# Reading a nanobody interface, one candidate at a time

The target is a DUF1273 domain-containing protein from a Clostridiales bacterium, a domain of unknown function. The binder is a nanobody of 113 residues. Every structure here, and every gain or loss in binding, is a model's prediction and not something seen in an experiment.

Target sequence: MNLCNITPPEQTCCFTGHRRIQPSQVEELNKRLSSIIDTLYKEGVRHFRCGGALGFDSLAALAVIRSKREHSDIRLILILPCIDQTHGWSRADERIYERIRESADEVVYTATEYSRQNMLLRDRALVDGCGICVAYMNSASGGTGYTVRYAVRSGLRVLNLGKSAIPIFTTA

Starting design, the first template: DVQLQASGGGSVQAGGSLRLSCVASQNIDNFDSMGWYRQVPGSQRERVALIFNSWTVYAGSVEGRFTISRDNAKNSIYLQMNNLKPEDSAVYYCRADSIRSYWGQGTQVTVSS

Predicted complex (target, then binder):
Amino acid sequence: MNLCNITPPEQTCCFTGHRRIQPSQVEELNKRLSSIIDTLYKEGVRHFRCGGALGFDSLAALAVIRSKREHSDIRLILILPCIDQTHGWSRADERIYERIRESADEVVYTATEYSRQNMLLRDRALVDGCGICVAYMNSASGGTGYTVRYAVRSGLRVLNLGKSAIPIFTTA
Amino acid sequence: DVQLQASGGGSVQAGGSLRLSCVASQNIDNFDSMGWYRQVPGSQRERVALIFNSWTVYAGSVEGRFTISRDNAKNSIYLQMNNLKPEDSAVYYCRADSIRSYWGQGTQVTVSS
């Protein structure tokens, strides 16, 4: 197994979340993502891992890309389940995926073909070696729930942007 | 600013029970997780129990003996420690995580044979 995890876990953050995001939530989620990335950067986080899926994964990757423009030492790492992940996606979604891939500092494929088992392997590879997980989880079931539960059991600090209306920051 | 106040430590004989309390200075719904850690001299803090969302997670050494719980109305979490062993002797700390991590002051638990 290639070791792209030489970086200390406390400097590495992964993202996981639902593939469908209500359009009414996107603007708020983008603001929260920008804020949390900035806070983590100030804490010393430099490596950000994304899974390349639709929905939250794409929003998170794009937020990291925006932050890279302001902080040249930020690294975006894509942990992808297979080479042909975009099969059946709309042209607009494929263009966003390609832009994200082109902006990434490292792209890792955990398998060659899609399967449910390979998606679970990707989910573990996304989490292993990280100290922080930023999640968008509205439901504990499904793939996002699996990944978040794995992160919690693995000892990561997990932050869930899917909590309704409760602010991530408490100001003094 | 967030303050966590832990209490309930003390001395007990092996097989006994203690209940730790941790009161937060703000609404605990604002945190993604809260939990208990412990530290013996010369070692790093280890996670004992955690509440995240509706999930609870325990260290293998305490599973079945310790129970973490939450009372949102009192902005508190608790650790019920049953069937205590000398190996459970440590300073116990509560911790809360949101975008930042917060630690309470420790409370000493001493279990004698």

Residues are numbered sequentially along each chain, not by an antibody scheme.

In the starting model, the binder's three loops share the work. In CDR2, F52 rests against the target's V148, V152 and V158, and W55 covers M137, A140, V148, R149 and V152. In CDR1, the side chain of D32 hydrogen-bonds to the backbone of the target's N160 and lies along L159, N30 touches I166, and the backbones of D29 and F31 hydrogen-bond to K163. In CDR3, I99 sits against I36 and T39, with its backbone bonded to R157, while D97 lies against R157. From the framework, R47 bonds to the backbone of V152.

Each candidate below is built on the current template and replaces it only if it is predicted to bind better.

## 1. D32H and S98Q

One substitution falls in CDR1 and one in CDR3. How does the candidate compare with the starting design?

Result: The pair is predicted to be very harmful, and the template stays. D32 gives up its contact with L159 and its bond to the backbone of N160, while S98 only grazes R157 and L159. The model cannot place the variant with confidence, so its new contacts are unknown. Losing the aspartate's negative charge may matter, but the two substitutions are not separated.

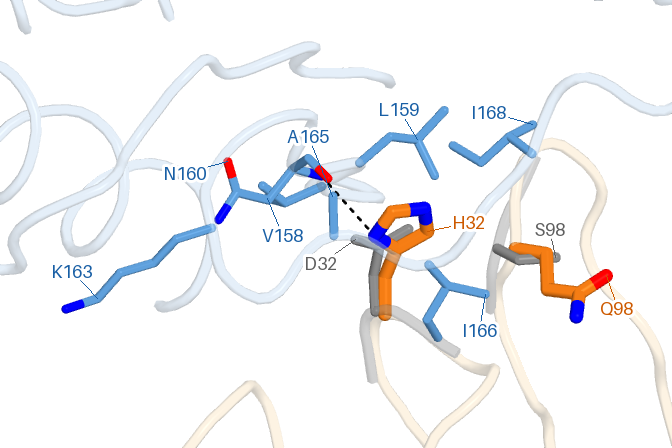
Close-up of D32H and S98Q near target residues L159, N160, K163 and I168, with the old side chains gray, the new ones orange and the target blue. Throughout, dashed lines are the polar contacts of just the one model drawn; a bond that most other predictions lack is treated as absent in the text.

## 2. S54D and S101T

Here a CDR2 serine becomes an acid, and a CDR3 serine gains a methyl group. What do they do together?

Result: This candidate is predicted to bind better, and both substitutions are carried forward. Position 54 has no steady target contact before or after. At 101, serine only brushes the target's R157, whereas threonine hydrogen-bonds to it. That new bond is a likely contributor, though the credit cannot be divided with certainty.

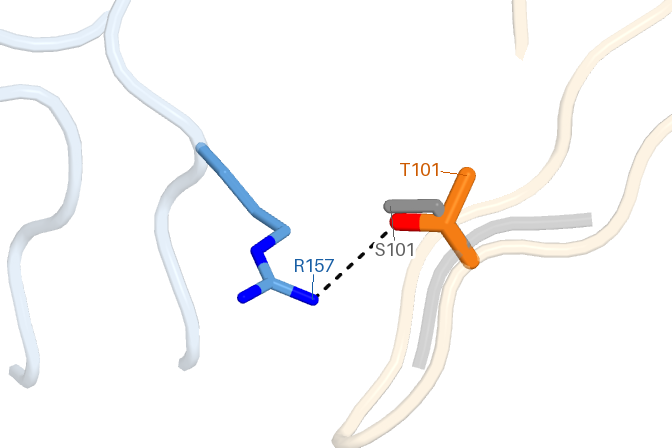
Close-up of S101T beside the target's R157.

## 3. F31I and W55M

Two aromatic residues, one in CDR1 and one in CDR2, become aliphatic. Can the interface absorb that?

Result: The modelled interaction gets far weaker, so the template is kept. W55 touches M137, V148, R149 and V152; M55 reaches only V152 and R153. I31 trades the backbone bond to K163 for one with I168, and rests against F169. The binder shifts, the D29 bond to K163 disappears, and M34, N72 and N75 gain contact with F169. Those gains apparently do not make up for the lost tryptophan surface.

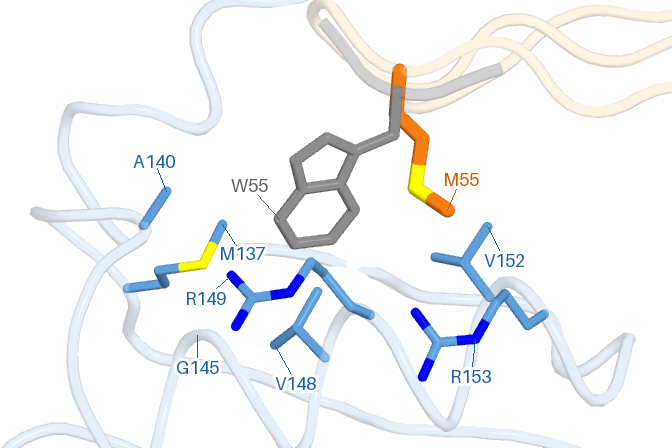
Close-up of W55M with target residues M137, V148, R149, V152 and R153.

## 4. D29S and F31I

Both substitutions lie in CDR1, at residues that bond to K163 through their backbones. Does changing the side chains matter?

Result: It is predicted to diminish binding by a large margin, and the template stands. The variant has no reliable modelled position, so it is unclear whether either K163 bond survives. A backbone bond does not depend directly on side-chain chemistry, so the known contacts do not explain the size of the drop.

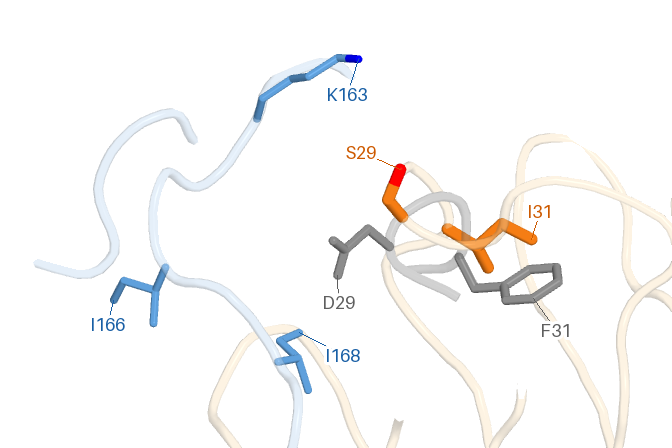
Close-up of F31I and D29S near target residues K163, I166 and I168.

## 5. S98A and T101N

Two small CDR3 side chains change, one losing its hydroxyl and the other gaining an amide. Is the loop tolerant?

Result: By the score this candidate is inferior, and it is not adopted. S98 leaves I168, and A98 only skims R157 and L159. N101 stays near R157 but loses threonine's hydrogen bond, and I99 loses its contact with I36. The missing bond to R157 probably contributes, without being shown to be the sole cause.

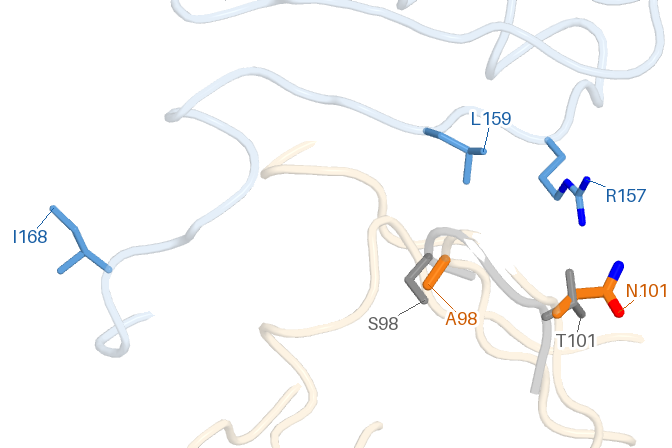
Close-up of S98A and T101N with target residues R157, L159 and I168.

## 6. N53F and W55L

In CDR2, an aromatic ring arrives at 53 as another leaves 55. Is this a fair exchange?

Result: The candidate is predicted to bind far worse, and the template remains. F53 settles on M137 and S139, where N53 had only light contact with M137 and A140. L55, however, merely grazes R149, while W55 covers four target residues. The pose also moves. Greasy contact gained at 53 does not seem to repay what is lost at 55.

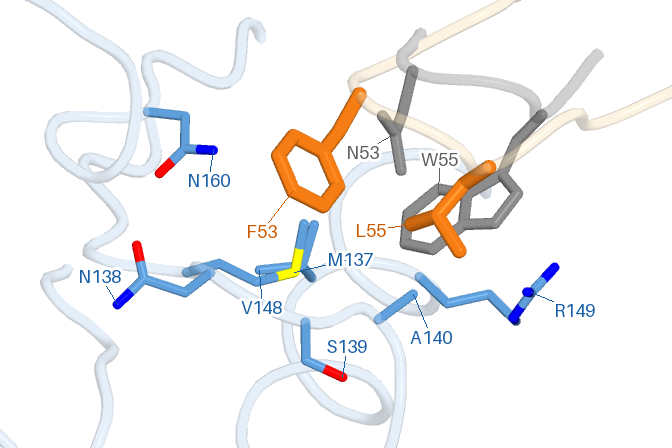
Close-up of W55L and N53F with target residues M137, S139, V148 and R149.

## 7. N53R and T101S

A long, positively charged side chain enters CDR2, and CDR3 returns to the serine of the starting design. What follows?

Result: Binding is predicted to diminish, so neither substitution is kept. R53 lies against M137, and S101 still hydrogen-bonds to R157, so that bond does not account for the drop. The pose shifts, and the backbone bonds from D29 and F31 to K163 are lost, which may be part of the cost.

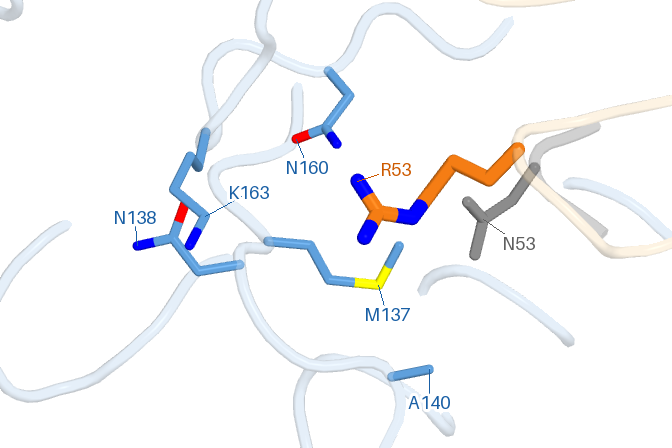
Close-up of N53R with target residues M137, A140, N160 and K163.

## 8. D29S and F52Y

D29S returns, now paired with a hydroxyl added to the F52 ring in CDR2. Does the gentler pairing pass?

Result: It is predicted to be harmful, and the template is unchanged. Yet Y52 touches the same V148, V152 and V158 as F52, and S29 keeps the backbone bond to K163. The contacts do not explain the loss.

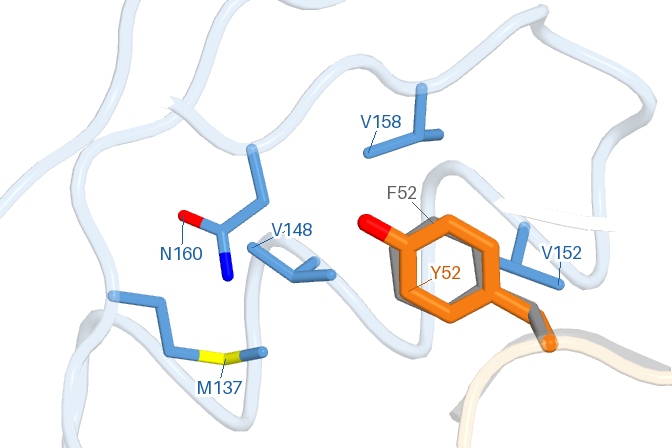
Close-up of F52Y with target residues V148, V152, V158 and N160.

## 9. N53Y and W55F

Position 53 becomes tyrosine, and the tryptophan at 55 becomes a smaller aromatic. Where does the balance fall?

Result: The pair is predicted to be harmless, about level with the template, and is not carried forward. Y53 rests on M137 and hydrogen-bonds to N160. F55 keeps R149 and V152 and adds R153, but gives up M137 and V148. The gain at 53 may offset a smaller surface at 55.

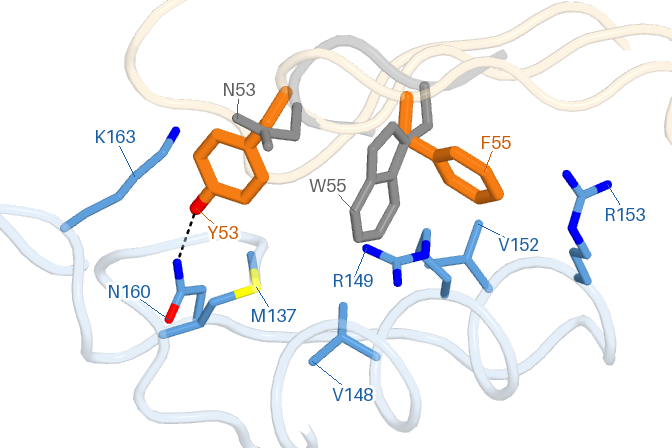
Close-up of W55F and N53Y with target residues M137, V148, R149, R153 and N160.

## 10. N30G and F52I

CDR1 loses a side chain at 30, and F52 becomes a branched aliphatic. Is isoleucine an adequate stand-in for the ring?

Result: The modelled interaction gets much weaker, and the template holds. N30 had touched P167, and F52 had covered V148, V152 and V158. No dependable placement of the variant is available to show what remains. Isoleucine is greasy but smaller and not aromatic, which may leave the valines less well covered; N30G could share the blame.

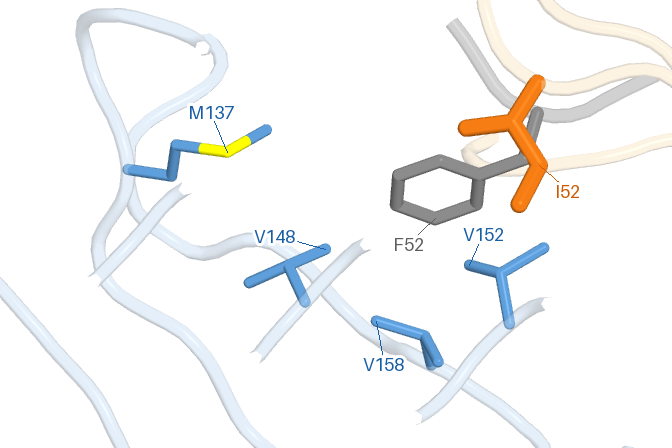
Close-up of F52I, laid onto the earlier design's pose, with target residues M137, V148, V152 and V158.

## 11. N53Y and W55L

This candidate combines the tyrosine of candidate 9 with the leucine of candidate 6. Which precedent does it follow?

Result: Neither: it is predicted to boost binding, and both substitutions enter the template. Y53 hydrogen-bonds to N160 and rests against I166, P167 and F169. L55 touches R149, V152 and F169. As the pose shifts, F52 also reaches F169, and D54 now meets I168 and bonds to the backbone of F169. The D29 and F31 bonds to K163 are lost.

Two comparisons are clean. Candidate 6 differs only in having F53, so with L55 in place tyrosine is strongly favored over phenylalanine, probably because its hydroxyl allows a hydrogen bond. Candidate 9 differs only in having F55, so beside Y53 leucine is favored over phenylalanine.

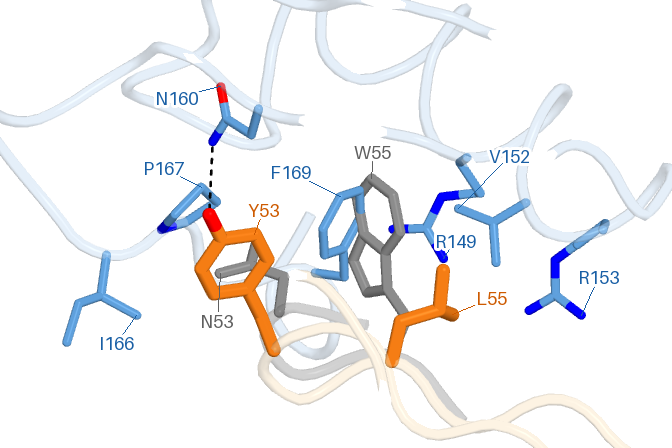
Close-up of W55L and N53Y with target residues R149, V152, N160, P167 and F169.

## 12. D54E and T101E

D54 grows by one carbon with its charge intact, and T101 becomes acidic near the target's R157. Does more acid help?

Result: The candidate is far inferior by the score, and the template stays. D54 touches I168, F169 and T170, and hydrogen-bonds to T170 and to the backbones of F169 and T170; E54 holds no steady contact. E101 only grazes R157, losing threonine's bond. D97 forms a salt bridge with R157 and S98 a backbone bond, but the binder's R95 now sits near that same positive charge. Since E54 keeps the charge, its extra length is a plausible problem.

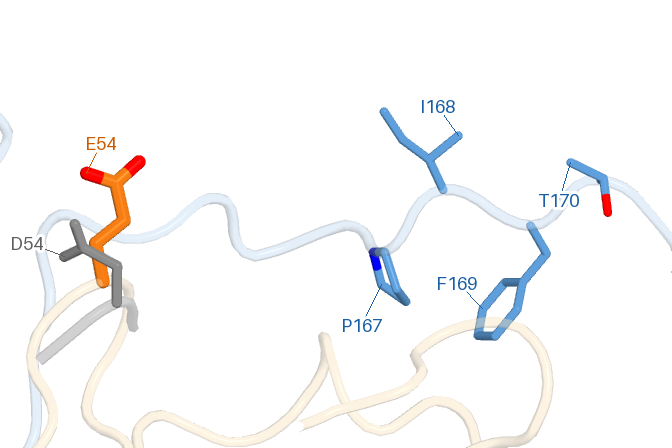
Close-up of D54E with target residues P167, I168, F169 and T170.

## 13. Y53F and I99L

Y53 loses only its hydroxyl, and I99 in CDR3 changes only its branching. Are such small changes safe?

Result: They are predicted to be very harmful together, and neither is kept. Y53 had bonded to N160 and covered I166, P167 and F169, while I99 sat against I36 and T39. The variant's pose is too uncertain to read. Phenylalanine cannot replace the hydroxyl's hydrogen bond, a likely part of the loss, but I99L is not tested separately.

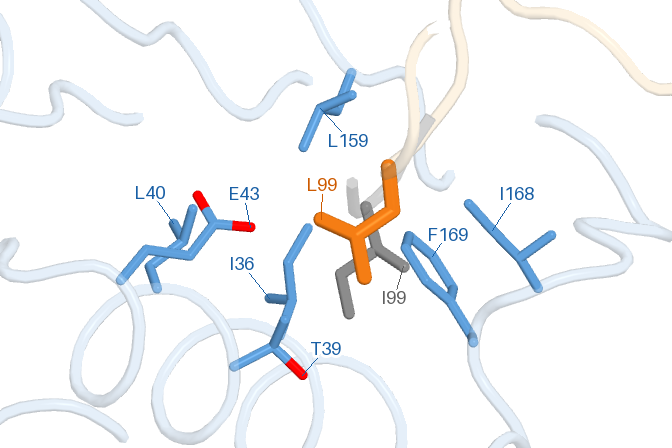
Close-up of I99L with target residues I36, T39, L40 and E43.

## 14. Y53F and T101L

Y53F appears again, with a greasy residue replacing T101. What changes this time?

Result: The candidate is predicted to bind far worse, leaving the template in place. F53 moves to M137, S139 and A140, without the bond to N160. L101 lies against R157 but cannot hydrogen-bond through its side chain. The pose shifts, F52 loses F169, and D54 loses I168 and the backbone of F169. Removing two polar groups that had made bonds fits the decline.

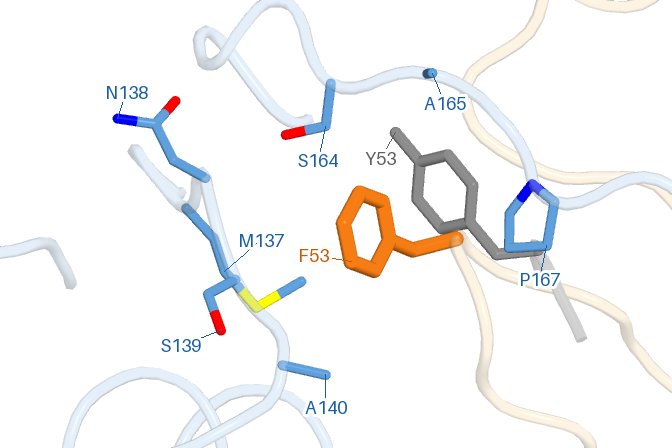
Close-up of Y53F with target residues M137, S139, A140 and P167.

## 15. D32H and F52N

D32H returns from candidate 1, and F52 becomes a polar amide. How does this pair fare?

Result: Binding is predicted to diminish greatly, and the template is retained. D32 had bonded to the backbone of N160, and F52 had covered M137, V148, V152, V158 and F169. The variant cannot be positioned with confidence. A small polar side chain is a poor match for that mostly greasy surface, though D32H may also contribute.

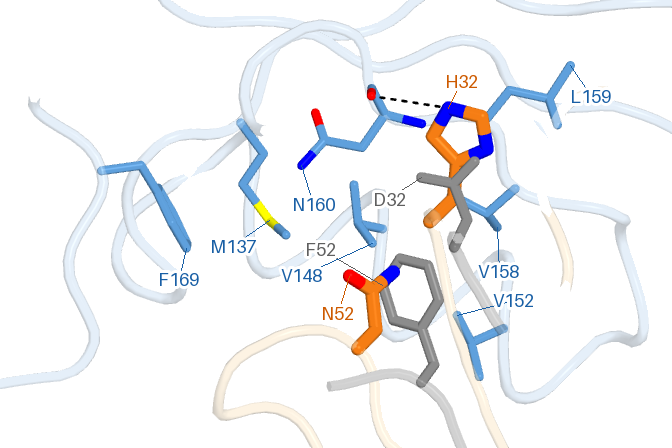
Close-up of F52N and D32H with target residues V148, V152, V158, L159 and N160.

## 16. D54N and L55S

Neighboring CDR2 residues lose a charge and a greasy side chain. Can polar replacements hold the loop?

Result: The modelled interaction becomes far weaker, so neither substitution is adopted. N54 touches A165 and loses D54's bonds to F169 and T170. S55 bonds to the backbone of I168 and keeps F169, but leaves R149 and V152. F52 swaps F169 for I168, and V57 gains F169. The bonds from D32 and Y53 to N160 also vanish. Loss of charge at 54 and greasy bulk at 55 could each contribute.

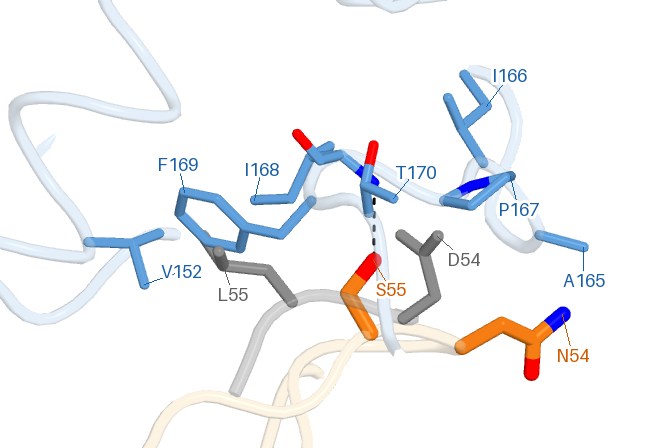
Close-up of L55S and D54N with target residues V152, A165, I168, F169 and T170.

## 17. Y53S and D97A

Tyrosine shrinks to serine, which keeps a hydroxyl but no ring, and D97 in CDR3 loses its acid. Is a hydroxyl enough at 53?

Result: The pair is predicted to be very harmful, and the template is unchanged. Y53 had combined its bond to N160 with contact on I166, P167 and F169, and D97 had rested against R157. The model offers no trustworthy pose for the replacements. Serine lacks the ring's surface, and alanine lacks the charge that suits an arginine; either could matter.

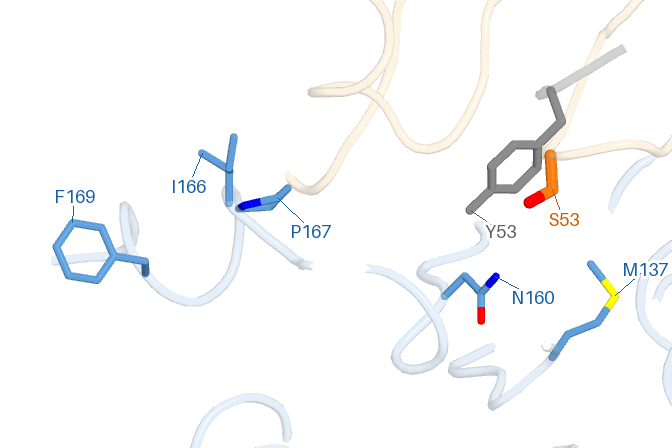
Close-up of Y53S with target residues N160, I166, P167 and F169.

## 18. Y53L and D97T

This time position 53 keeps greasy bulk without a ring or hydroxyl, and D97 becomes a neutral threonine. Does bulk suffice?

Result: The candidate is predicted to bind far worse, and it is not carried forward. The same Y53 and D97 contacts are at stake, and again the variant's placement is unreliable. Leucine cannot make tyrosine's side-chain hydrogen bond, and threonine has no charge to offer R157, but the two effects remain entangled.

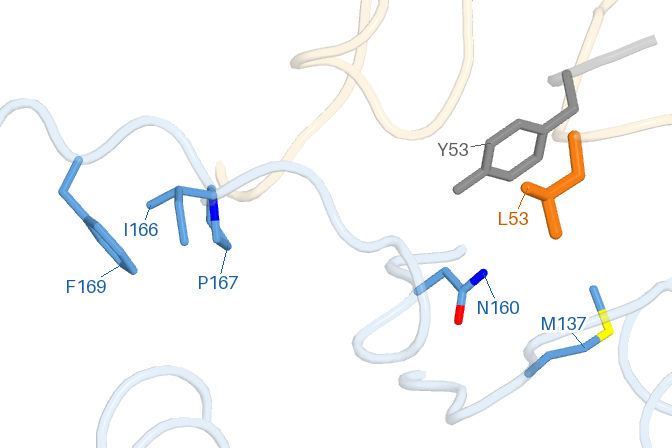
Close-up of Y53L with target residues N160, I166, P167 and F169.

## The best design

The best design is the template set by candidate 11. It carries S54D, S101T, N53Y and W55L, and is predicted to bind far better than the starting design.

Best design: DVQLQASGGGSVQAGGSLRLSCVASQNIDNFDSMGWYRQVPGSQRERVALIFYDLTVYAGSVEGRFTISRDNAKNSIYLQMNNLKPEDSAVYYCRADSIRTYWGQGTQVTVSS

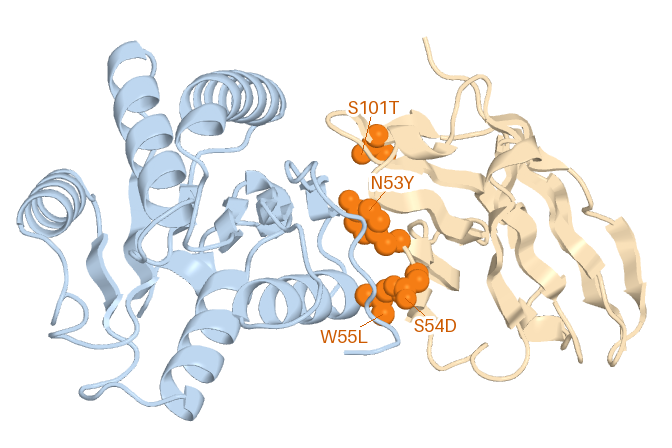
The whole final complex, with the target pale blue, the binder pale orange, and the side chains that differ from the start shown as orange spheres.

## What this target wants from a binder

The predictions favor a CDR2 that mixes greasy surface with a few well-placed polar groups. Position 52 faces the valines V148, V152 and V158, and phenylalanine is the best residue tried there; tyrosine, isoleucine and asparagine all appear in losing pairs. Position 53 favors tyrosine, which joins a ring against I166, P167 and F169 to a hydrogen bond with N160. The clean comparison with phenylalanine supports the hydroxyl, and the serine and leucine pairs agree that neither part alone is enough. Position 55 wants greasy contact, but its best residue depends on its neighbor: leucine does well beside Y53 and poorly beside F53.

At 54, aspartate suits the loop from I168 to T170, while the pairs containing glutamate or asparagine lose its contacts. In CDR1, D32 is worth keeping for its bond to the backbone of N160, although histidine was tried only alongside other changes. In CDR3, D97 and T101 both meet the positively charged R157, and I99 fills the spot by I36 and T39. Threonine is the best residue tried at 101, but serine keeps the same bond in a losing pair, so that bond is not the whole story.

The predictions advise against trimming the ring at 52, removing the hydroxyl at 53, or lengthening or neutralizing the acid at 54. Most substitutions were tested in pairs, so apart from the clean comparisons at 53 and 55, these are leanings to test singly, and only experiment can show whether the design binds.